# Reshaping a nanobody against YafQ

The target is the mRNA interferase YafQ from Gammaproteobacteria.

Target sequence: MLKIRYSSAFKKDLKPFQHDKSAISVINTVLKLLVTGKPLPREYKEHSLKGNYIGYLECHGKPDLLLIYKRTEQEVFLYRVGSHAKLFKL

Starting nanobody, numbered sequentially rather than by an antibody scheme: EVQLVESGGGLVQPGGSLTLSCAASGFTVGDYVMAWYRQAPGKKRELVAGIILFDLTFYMDSVKGRFTISRDNAKNSVYLQMNSLRAEDTAVYYCAAEDGLRDSDPYWGQGTLVTVSS

Here is the predicted structure of the unmutated complex.
Amino acid sequence: MLKIRYSSAFKKDLKPFQHDKSAISVINTVLKLLVTGKPLPREYKEHSLKGNYIGYLECHGKPDLLLIYKRTEQEVFLYRVGSHAKLFKL
Amino acid sequence: EVQLVESGGGLVQPGGSLTLSCAASGFTVGDYVMAWYRQAPGKKRELVAGIILFDLTFYMDSVKGRFTISRDNAKNSVYLQMNSLRAEDTAVYYCAAEDGLRDSDPYWGQGTLVTVSS
């Protein structure tokens, strides 16, 4: 099982969701899968990002709730979470 | 001074239950990655369960559905409820606190022994 680290941006991104039980449940489900180090199930649509997020992966927790992260053999680094508009706007 | 004090270990029969407690001082448990590790004789220390931020939790595969990590911010404490215990769960269990924002050394408790035996 991989250890967890997170960015200050992830902590800030998560705060608006703290009382959204559906969002927290989905995020928790993805986190539990990520710490196994195994590939995510296909429904999460995990893929590599480009541009300003080069080197990061993205997955879809549910419609319009995305997680951006990295995985190594030692850790899961949680970078961002939120809507597509929030994570990709200028 | 940071301190982590584990309690609740003991001898239990297979299929039994125990609750481990970790009382923290010198920091706020809600600001850290709080985790339980275990080490059986002759084996490497392994991450069992963790809790971060707004009660996001994670578990190793072999304990899913049997163990539950929880946090009580008012008591500045973390717990591990262990149900349906098996002989392979026998280990010294350690509470750990890690700053999730930095790659720094964890703080460790002294450990509490859990023995699952008939």
């Amino acid at each position: 099982m991989l250890k967890i680290r997170y960015s200050s941006a992830f902590k800030k991104d998560l705060k608006p969701f703290q009382h959204d039980k559906s969002a927290i449940s989905v995020i928790n489900t993805v986190l539990k899968l990520l710490v196994t180090g195994k590939p995510l199930p296909r429904e999460y649509k995990e893929h590599s990002l480009k541009g300003n997020y080069i080197g990061y992966l993205e997955c879809h927790g549910k419609p319009d709730l995305l997680l951006i992260y990295k995985r190594t053999e030692q850790e899961v680094f949680l970078y961002r979470v939120g809507s597509h508009a929030k994570l990709f706007k200028l | 001074e940071v301190q982590l004090v584990e309690s609740g270990g003991g001898l239990v029969q297979p299929g039994g239950s125990l609750t481990l407690s970790c009382a923290a001082s010198g920091f706020t448990v809600g600001d850290y990655v709080m985790a339980w590790y275990r080490q059986a004789p002759g084996k490497k220390r392994e991450l069992v369960a963790g809790i971060i931020l707004f009660d996001l939790t994670f578990y190793m595969d072999s304990v899913k559905g049997r163990f539950t990590i929880s946090r009580d911010n008012a008591k500045n404490s973390v717990y591990l409820q262990m149900n349906s215990l098996r002989a392979e769960d026998t280990a010294v269990y350690y509470c750990a606190a890690e700053d999730g924002l930095r790659d720094s050394d964890p703080y460790w408790g002294q450990g509490t022994l859990v023995t699952v035996s008939s």

All structures and outcomes here are computed, not measured, so real binding may differ.

## CDR2 and neighboring CDR1

The first mutant pairs L53P with F54R in the nanobody's CDR2, and it scores far below the starting design. Originally, L53 nestles against target residues Y6, F10, K11 and L14, while F54 lies against the target's L14, K15 and Q18. The mutant has no reliable predicted placement, so its contacts are unknown. Proline may distort the loop, and arginine puts a charge beside a partly greasy surface, but their effects cannot be separated. The starting design remains the parent sequence, the best so far, on which each new mutant is built.

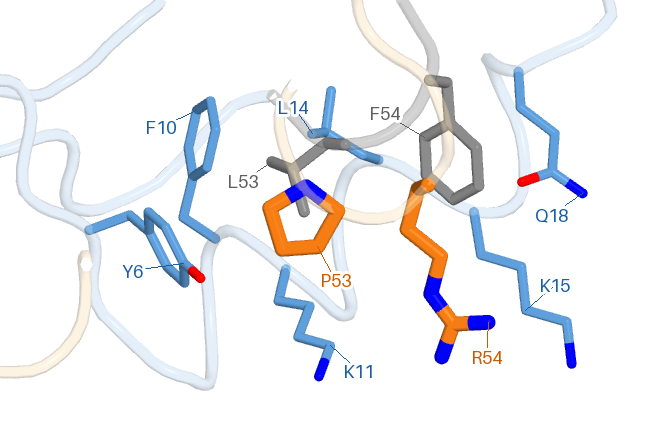
L53P and F54R near target Y6, F10, L14 and Q18, with old side chains gray, new ones orange and target residues blue. Each close-up shows one of several predicted models, with close polar atoms joined by dashes; the text follows the consensus of the predictions, so the two can differ.

With D31W in CDR1, predicted binding is much weaker. The nanobody's D31 only grazes target Y6 and K11, and with tryptophan the whole complex becomes uncertain. So little contact does not explain the loss, though the large ring may lack room.

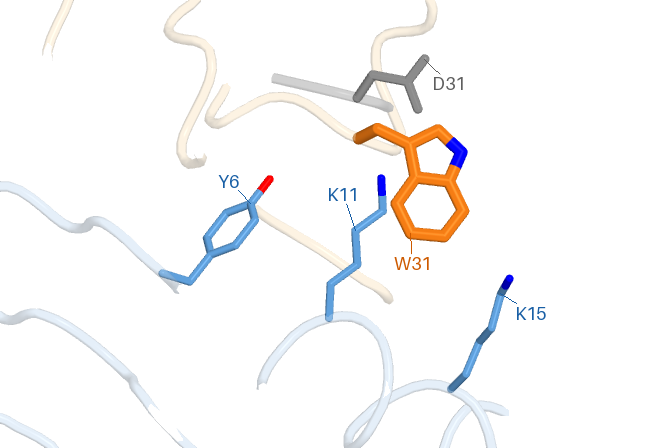
D31W beside target Y6, K11 and K15.

Combining L53F and F58Y in CDR2 leaves predicted affinity about level. F53 meets the same target residues as the leucine, and Y58 keeps the phenylalanine's place against target M1, I4 and V35. The salt bridge from framework residue D61 to target K38 disappears. Both patches seem to accept these larger aromatic side chains, but the pair brings no net benefit and is not kept.

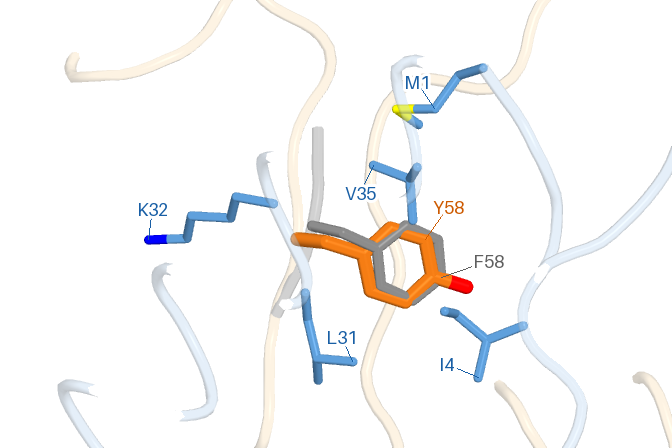
F58Y among target M1, I4, L31, K32 and V35.

## CDR3 along the target's strand

G100F, in CDR3, produces a large predicted loss. In the parent sequence, G100 forms a backbone-to-backbone hydrogen bond with Y6, on a strand of the target. With phenylalanine, no dependable binding arrangement emerges. Such a bond draws the main chains close together, plausibly leaving no space for a ring.

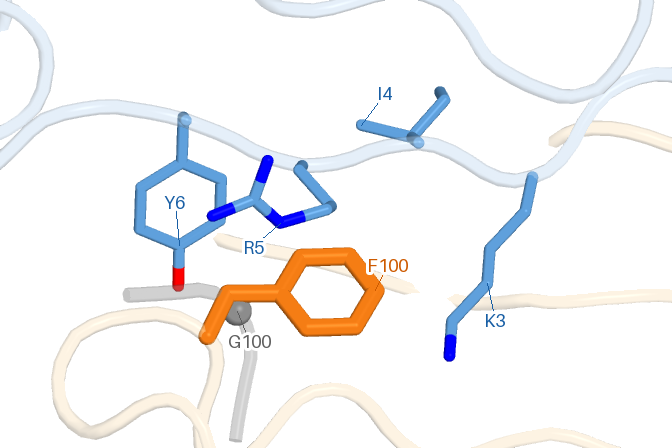
G100F alongside target K3, I4, R5 and Y6.

G100E also scores far below the parent sequence. Glutamate is flexible and charged, yet the nanobody again cannot be placed with confidence, leaving the bond to target Y6 in doubt. Similar results from such different residues suggest that glycine's small size or backbone freedom is what matters.

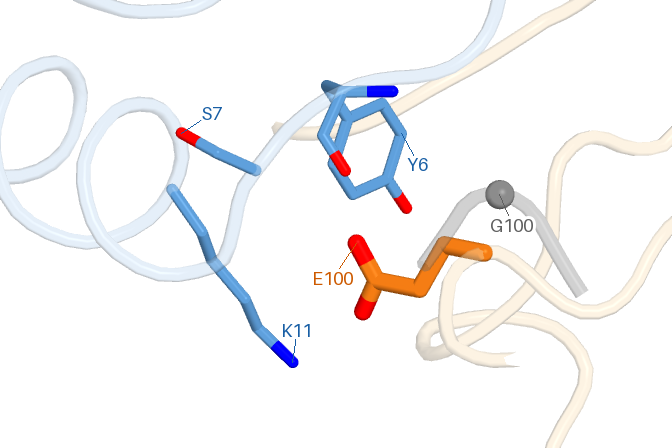
G100E near target Y6, S7 and K11.

When G100M is joined by L101W, predicted affinity falls steeply. Next to the glycine's hydrogen bond, the parent's L101 rests along target Y6, S7 and S8. The mutant's structure is too uncertain for comparison. Losing glycine could account for the result alone, so it says little about tryptophan at 101.

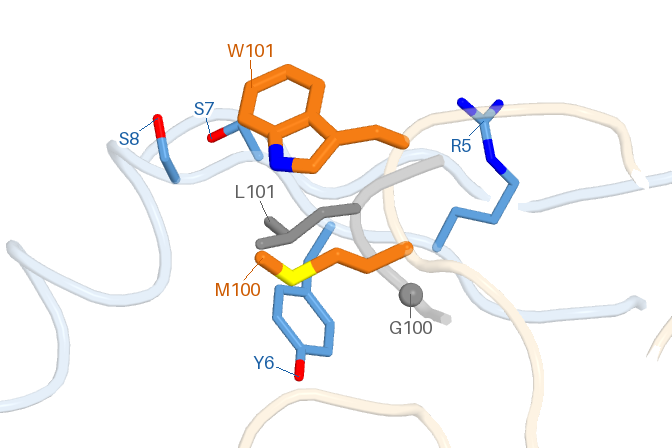
G100M and L101W with target R5, Y6, S7 and S8.

## The helical face and the strand

The next mutant carries L56H in CDR2 and G100L in CDR3, and its predicted binding is far weaker. The parent's L56 leans on the target's helical residues I27, N28 and L31, but the mutant gives no trustworthy interface. Histidine may be too polar for that largely hydrophobic patch, although the accompanying loss of G100 prevents a separate verdict.

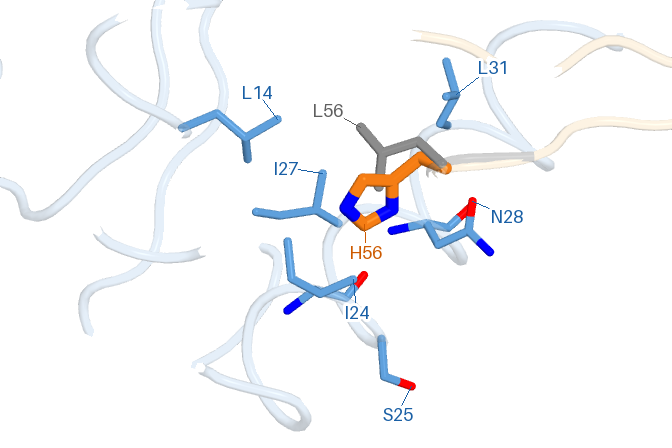
L56H, overlaid on the parent's pose, near target I24, I27, N28 and L31.

L56P alone brings a large predicted loss. Leucine's fit against target I27, N28 and L31 gives way to an unresolved binding mode. Proline has less reach and restricts the backbone, which might also disturb the hydrogen bond from neighboring nanobody residue T57 to target N28.

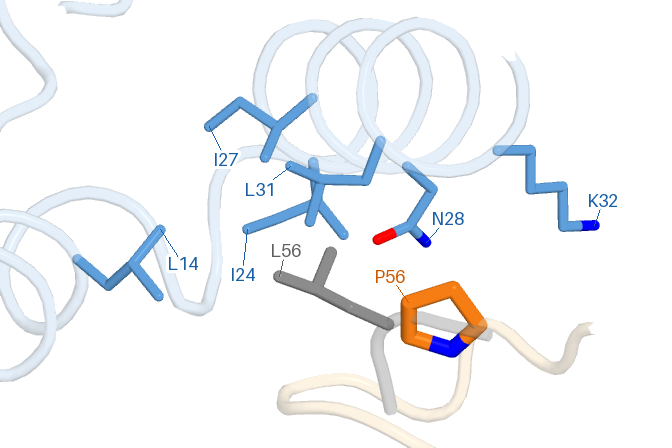
L56P facing target I24, I27, N28 and L31.

Back in CDR3, L101I scores above the parent sequence. Isoleucine retains leucine's contacts with target Y6 and S8, gives up S7, and adds a hydrogen bond from its backbone to target R5. Side chains that branch close to the backbone favor extended conformations, so isoleucine may help align CDR3 with the target's strand. This mutant becomes the parent sequence.

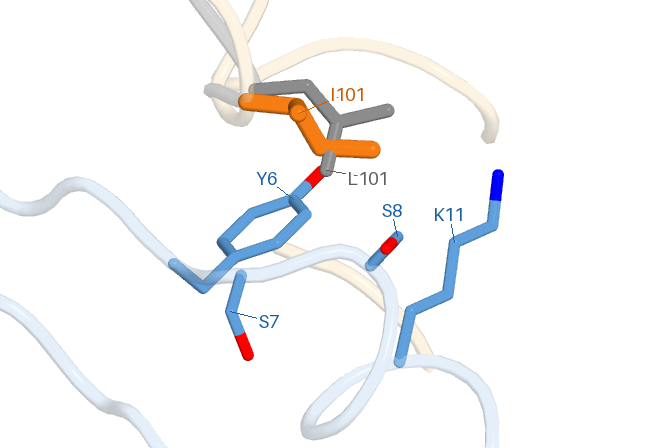
L101I beside target Y6, S7, S8 and K11.

Adding L56M makes predicted affinity rise. Methionine still covers target I27, N28 and L31, and now reaches I24 as well. Elsewhere, the nanobody's F54 also meets target I24 and its E98 forms a salt bridge with target K3, while its I52 loses touch with target Y6. A longer, flexible hydrophobic chain probably follows this helical surface better. L56M is carried forward with L101I.

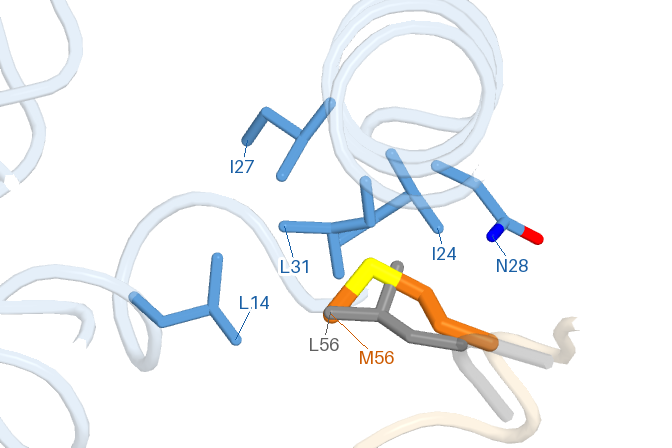
L56M with target L14, I24, I27, N28 and L31.

On this updated parent, G100L by itself gives much weaker predicted binding. Where glycine bonded to the backbone of target Y6, there is no longer a credible docked structure to inspect. Leucine here is enough to cause a large loss, so the earlier double mutant is poor evidence against histidine at 56.

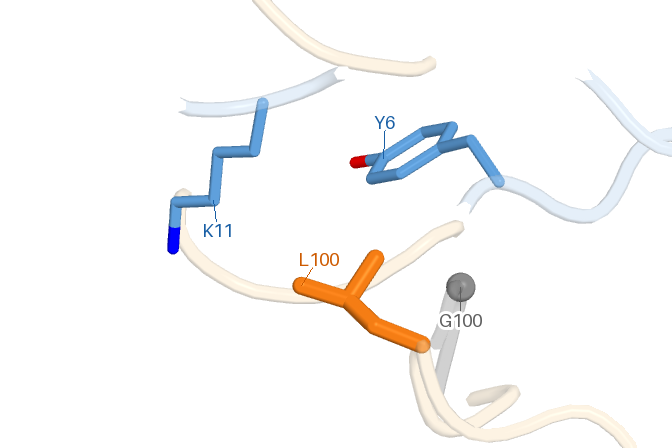
G100L near target Y6 and K11.

## Across the three loops

F54Y in CDR2 and D103P in CDR3 together yield a predicted gain. Y54 stays against target L14, Q18 and I24 but leaves K15. P103 remains against target R5, without the salt bridge that aspartate made to target K3. Tyrosine's hydroxyl may suit a partly polar edge, and proline may steady CDR3 while the nanobody's E98 still pairs with K3. The contacts alone do not explain the gain, and neither replacement can take sole credit. Both enter the parent sequence.

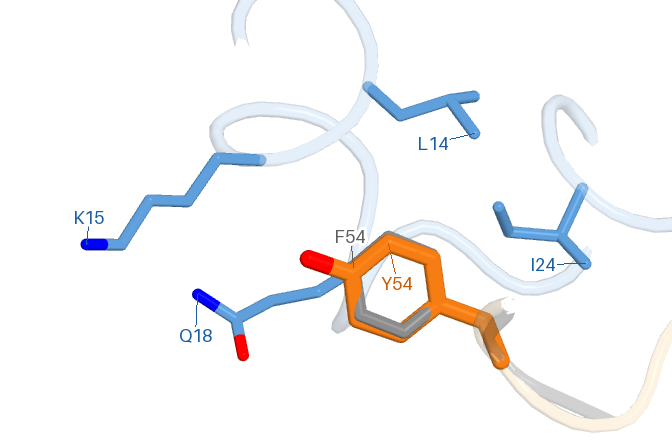
F54Y among target L14, K15, Q18 and I24.

A mutant with M56I and I101N scores far below that parent. I56 touches target I24 and N28 but no longer I27 or L31. N101 hydrogen bonds to the backbone of target S8, in place of isoleucine's bond to R5 and packing against Y6 and S8. The nanobody's T57 also loses its bond to target N28, and its F58 leaves target V35, although its I52 regains target Y6. Reduced hydrophobic coverage in both loops is a likely cause, with each replacement's share unknown. Neither is kept.

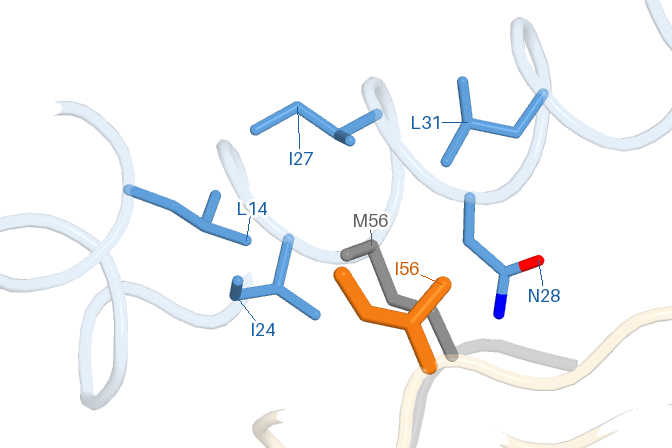
M56I facing target I24, I27, N28 and L31.

T57S in CDR2 leaves predicted binding essentially unchanged. Serine makes the same hydrogen bond to target N28. Because that bond uses the nanobody's backbone, threonine's extra methyl group appears dispensable. The parent sequence retains T57.

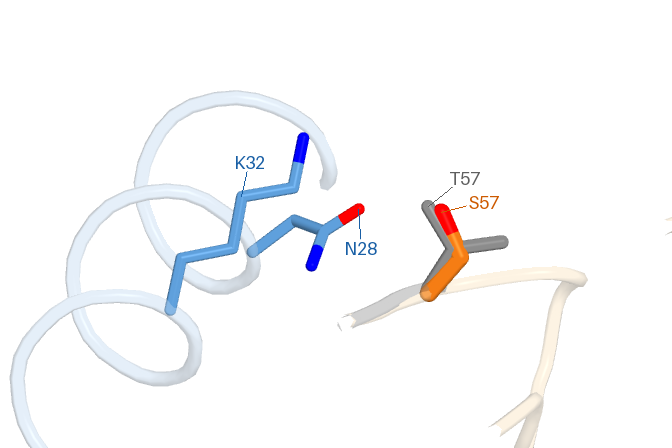
T57S next to target N28 and K32.

With Y54K, predicted affinity falls. Lysine still reaches target Q18 and I24 but loses L14. Its slender, charged side chain probably covers that hydrophobic residue less well than a ring does, and nearby target K15 may repel it. Tyrosine stays.

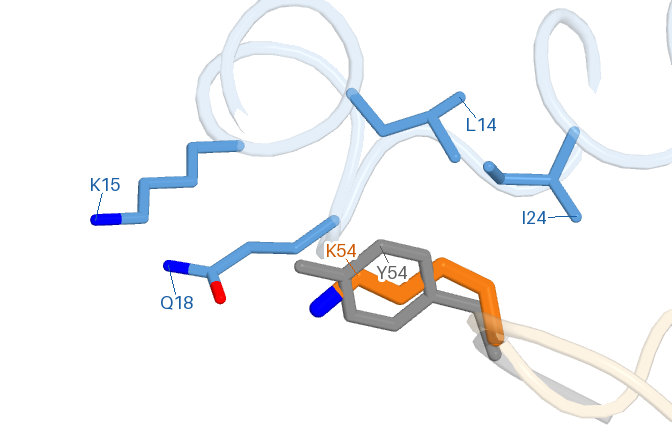
Y54K with target L14, K15, Q18 and I24.

In CDR1, D31N scores about the same as the parent sequence. Aspartate and asparagine both merely brush target Y6, suggesting that the negative charge contributes little here. The replacement is not adopted.

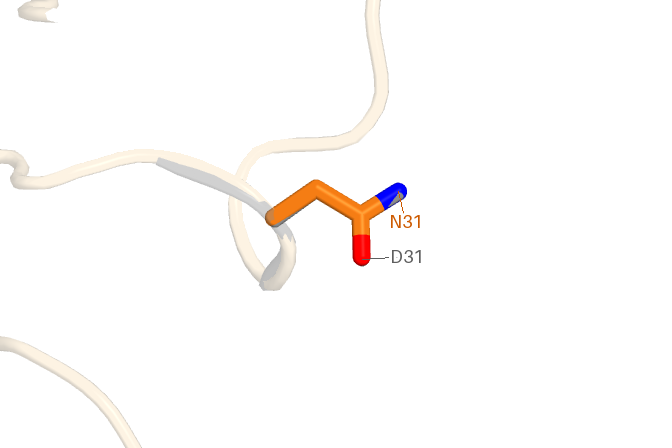
D31N, with no target residue close enough to be drawn.

## The whole interface

The best design carries F54Y, L56M, L101I and D103P. Its predicted binding is far stronger than the starting nanobody's, and its interface is modelled with confidence.

Final sequence: EVQLVESGGGLVQPGGSLTLSCAASGFTVGDYVMAWYRQAPGKKRELVAGIILYDMTFYMDSVKGRFTISRDNAKNSVYLQMNSLRAEDTAVYYCAAEDGIRPSDPYWGQGTLVTVSS

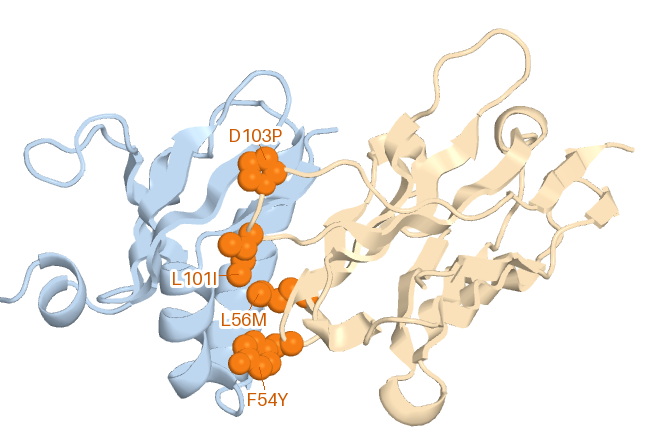
The final complex, with YafQ pale blue, the nanobody pale orange and the side chains that differ from the start as orange spheres.

Along YafQ's strand, the predictions favor a close backbone fit from CDR3. That means glycine at nanobody position 100, bonded to target Y6, and isoleucine in preference to leucine at 101. Proline fits at 103 against target R5, at least alongside Y54. The nanobody's acidic E98 and D61 complement target K3 and K38, though neither was varied.

On the helical face, the predictions favor broad hydrophobic coverage from CDR2: methionine at 56 spanning target I24 to L31, an aromatic ring at 54 over target L14, and leucine or possibly phenylalanine at 53. An aromatic residue at 58 covers target M1, I4 and V35, while either threonine or serine at 57 supplies the backbone bond to target N28.

The predictions argue against replacing the nanobody's G100, or placing proline at 56, lysine at 54 or tryptophan at 31. They also disfavor the pairs L53P with F54R and M56I with I101N, both of which trade a hydrophobic contact residue for a polar one.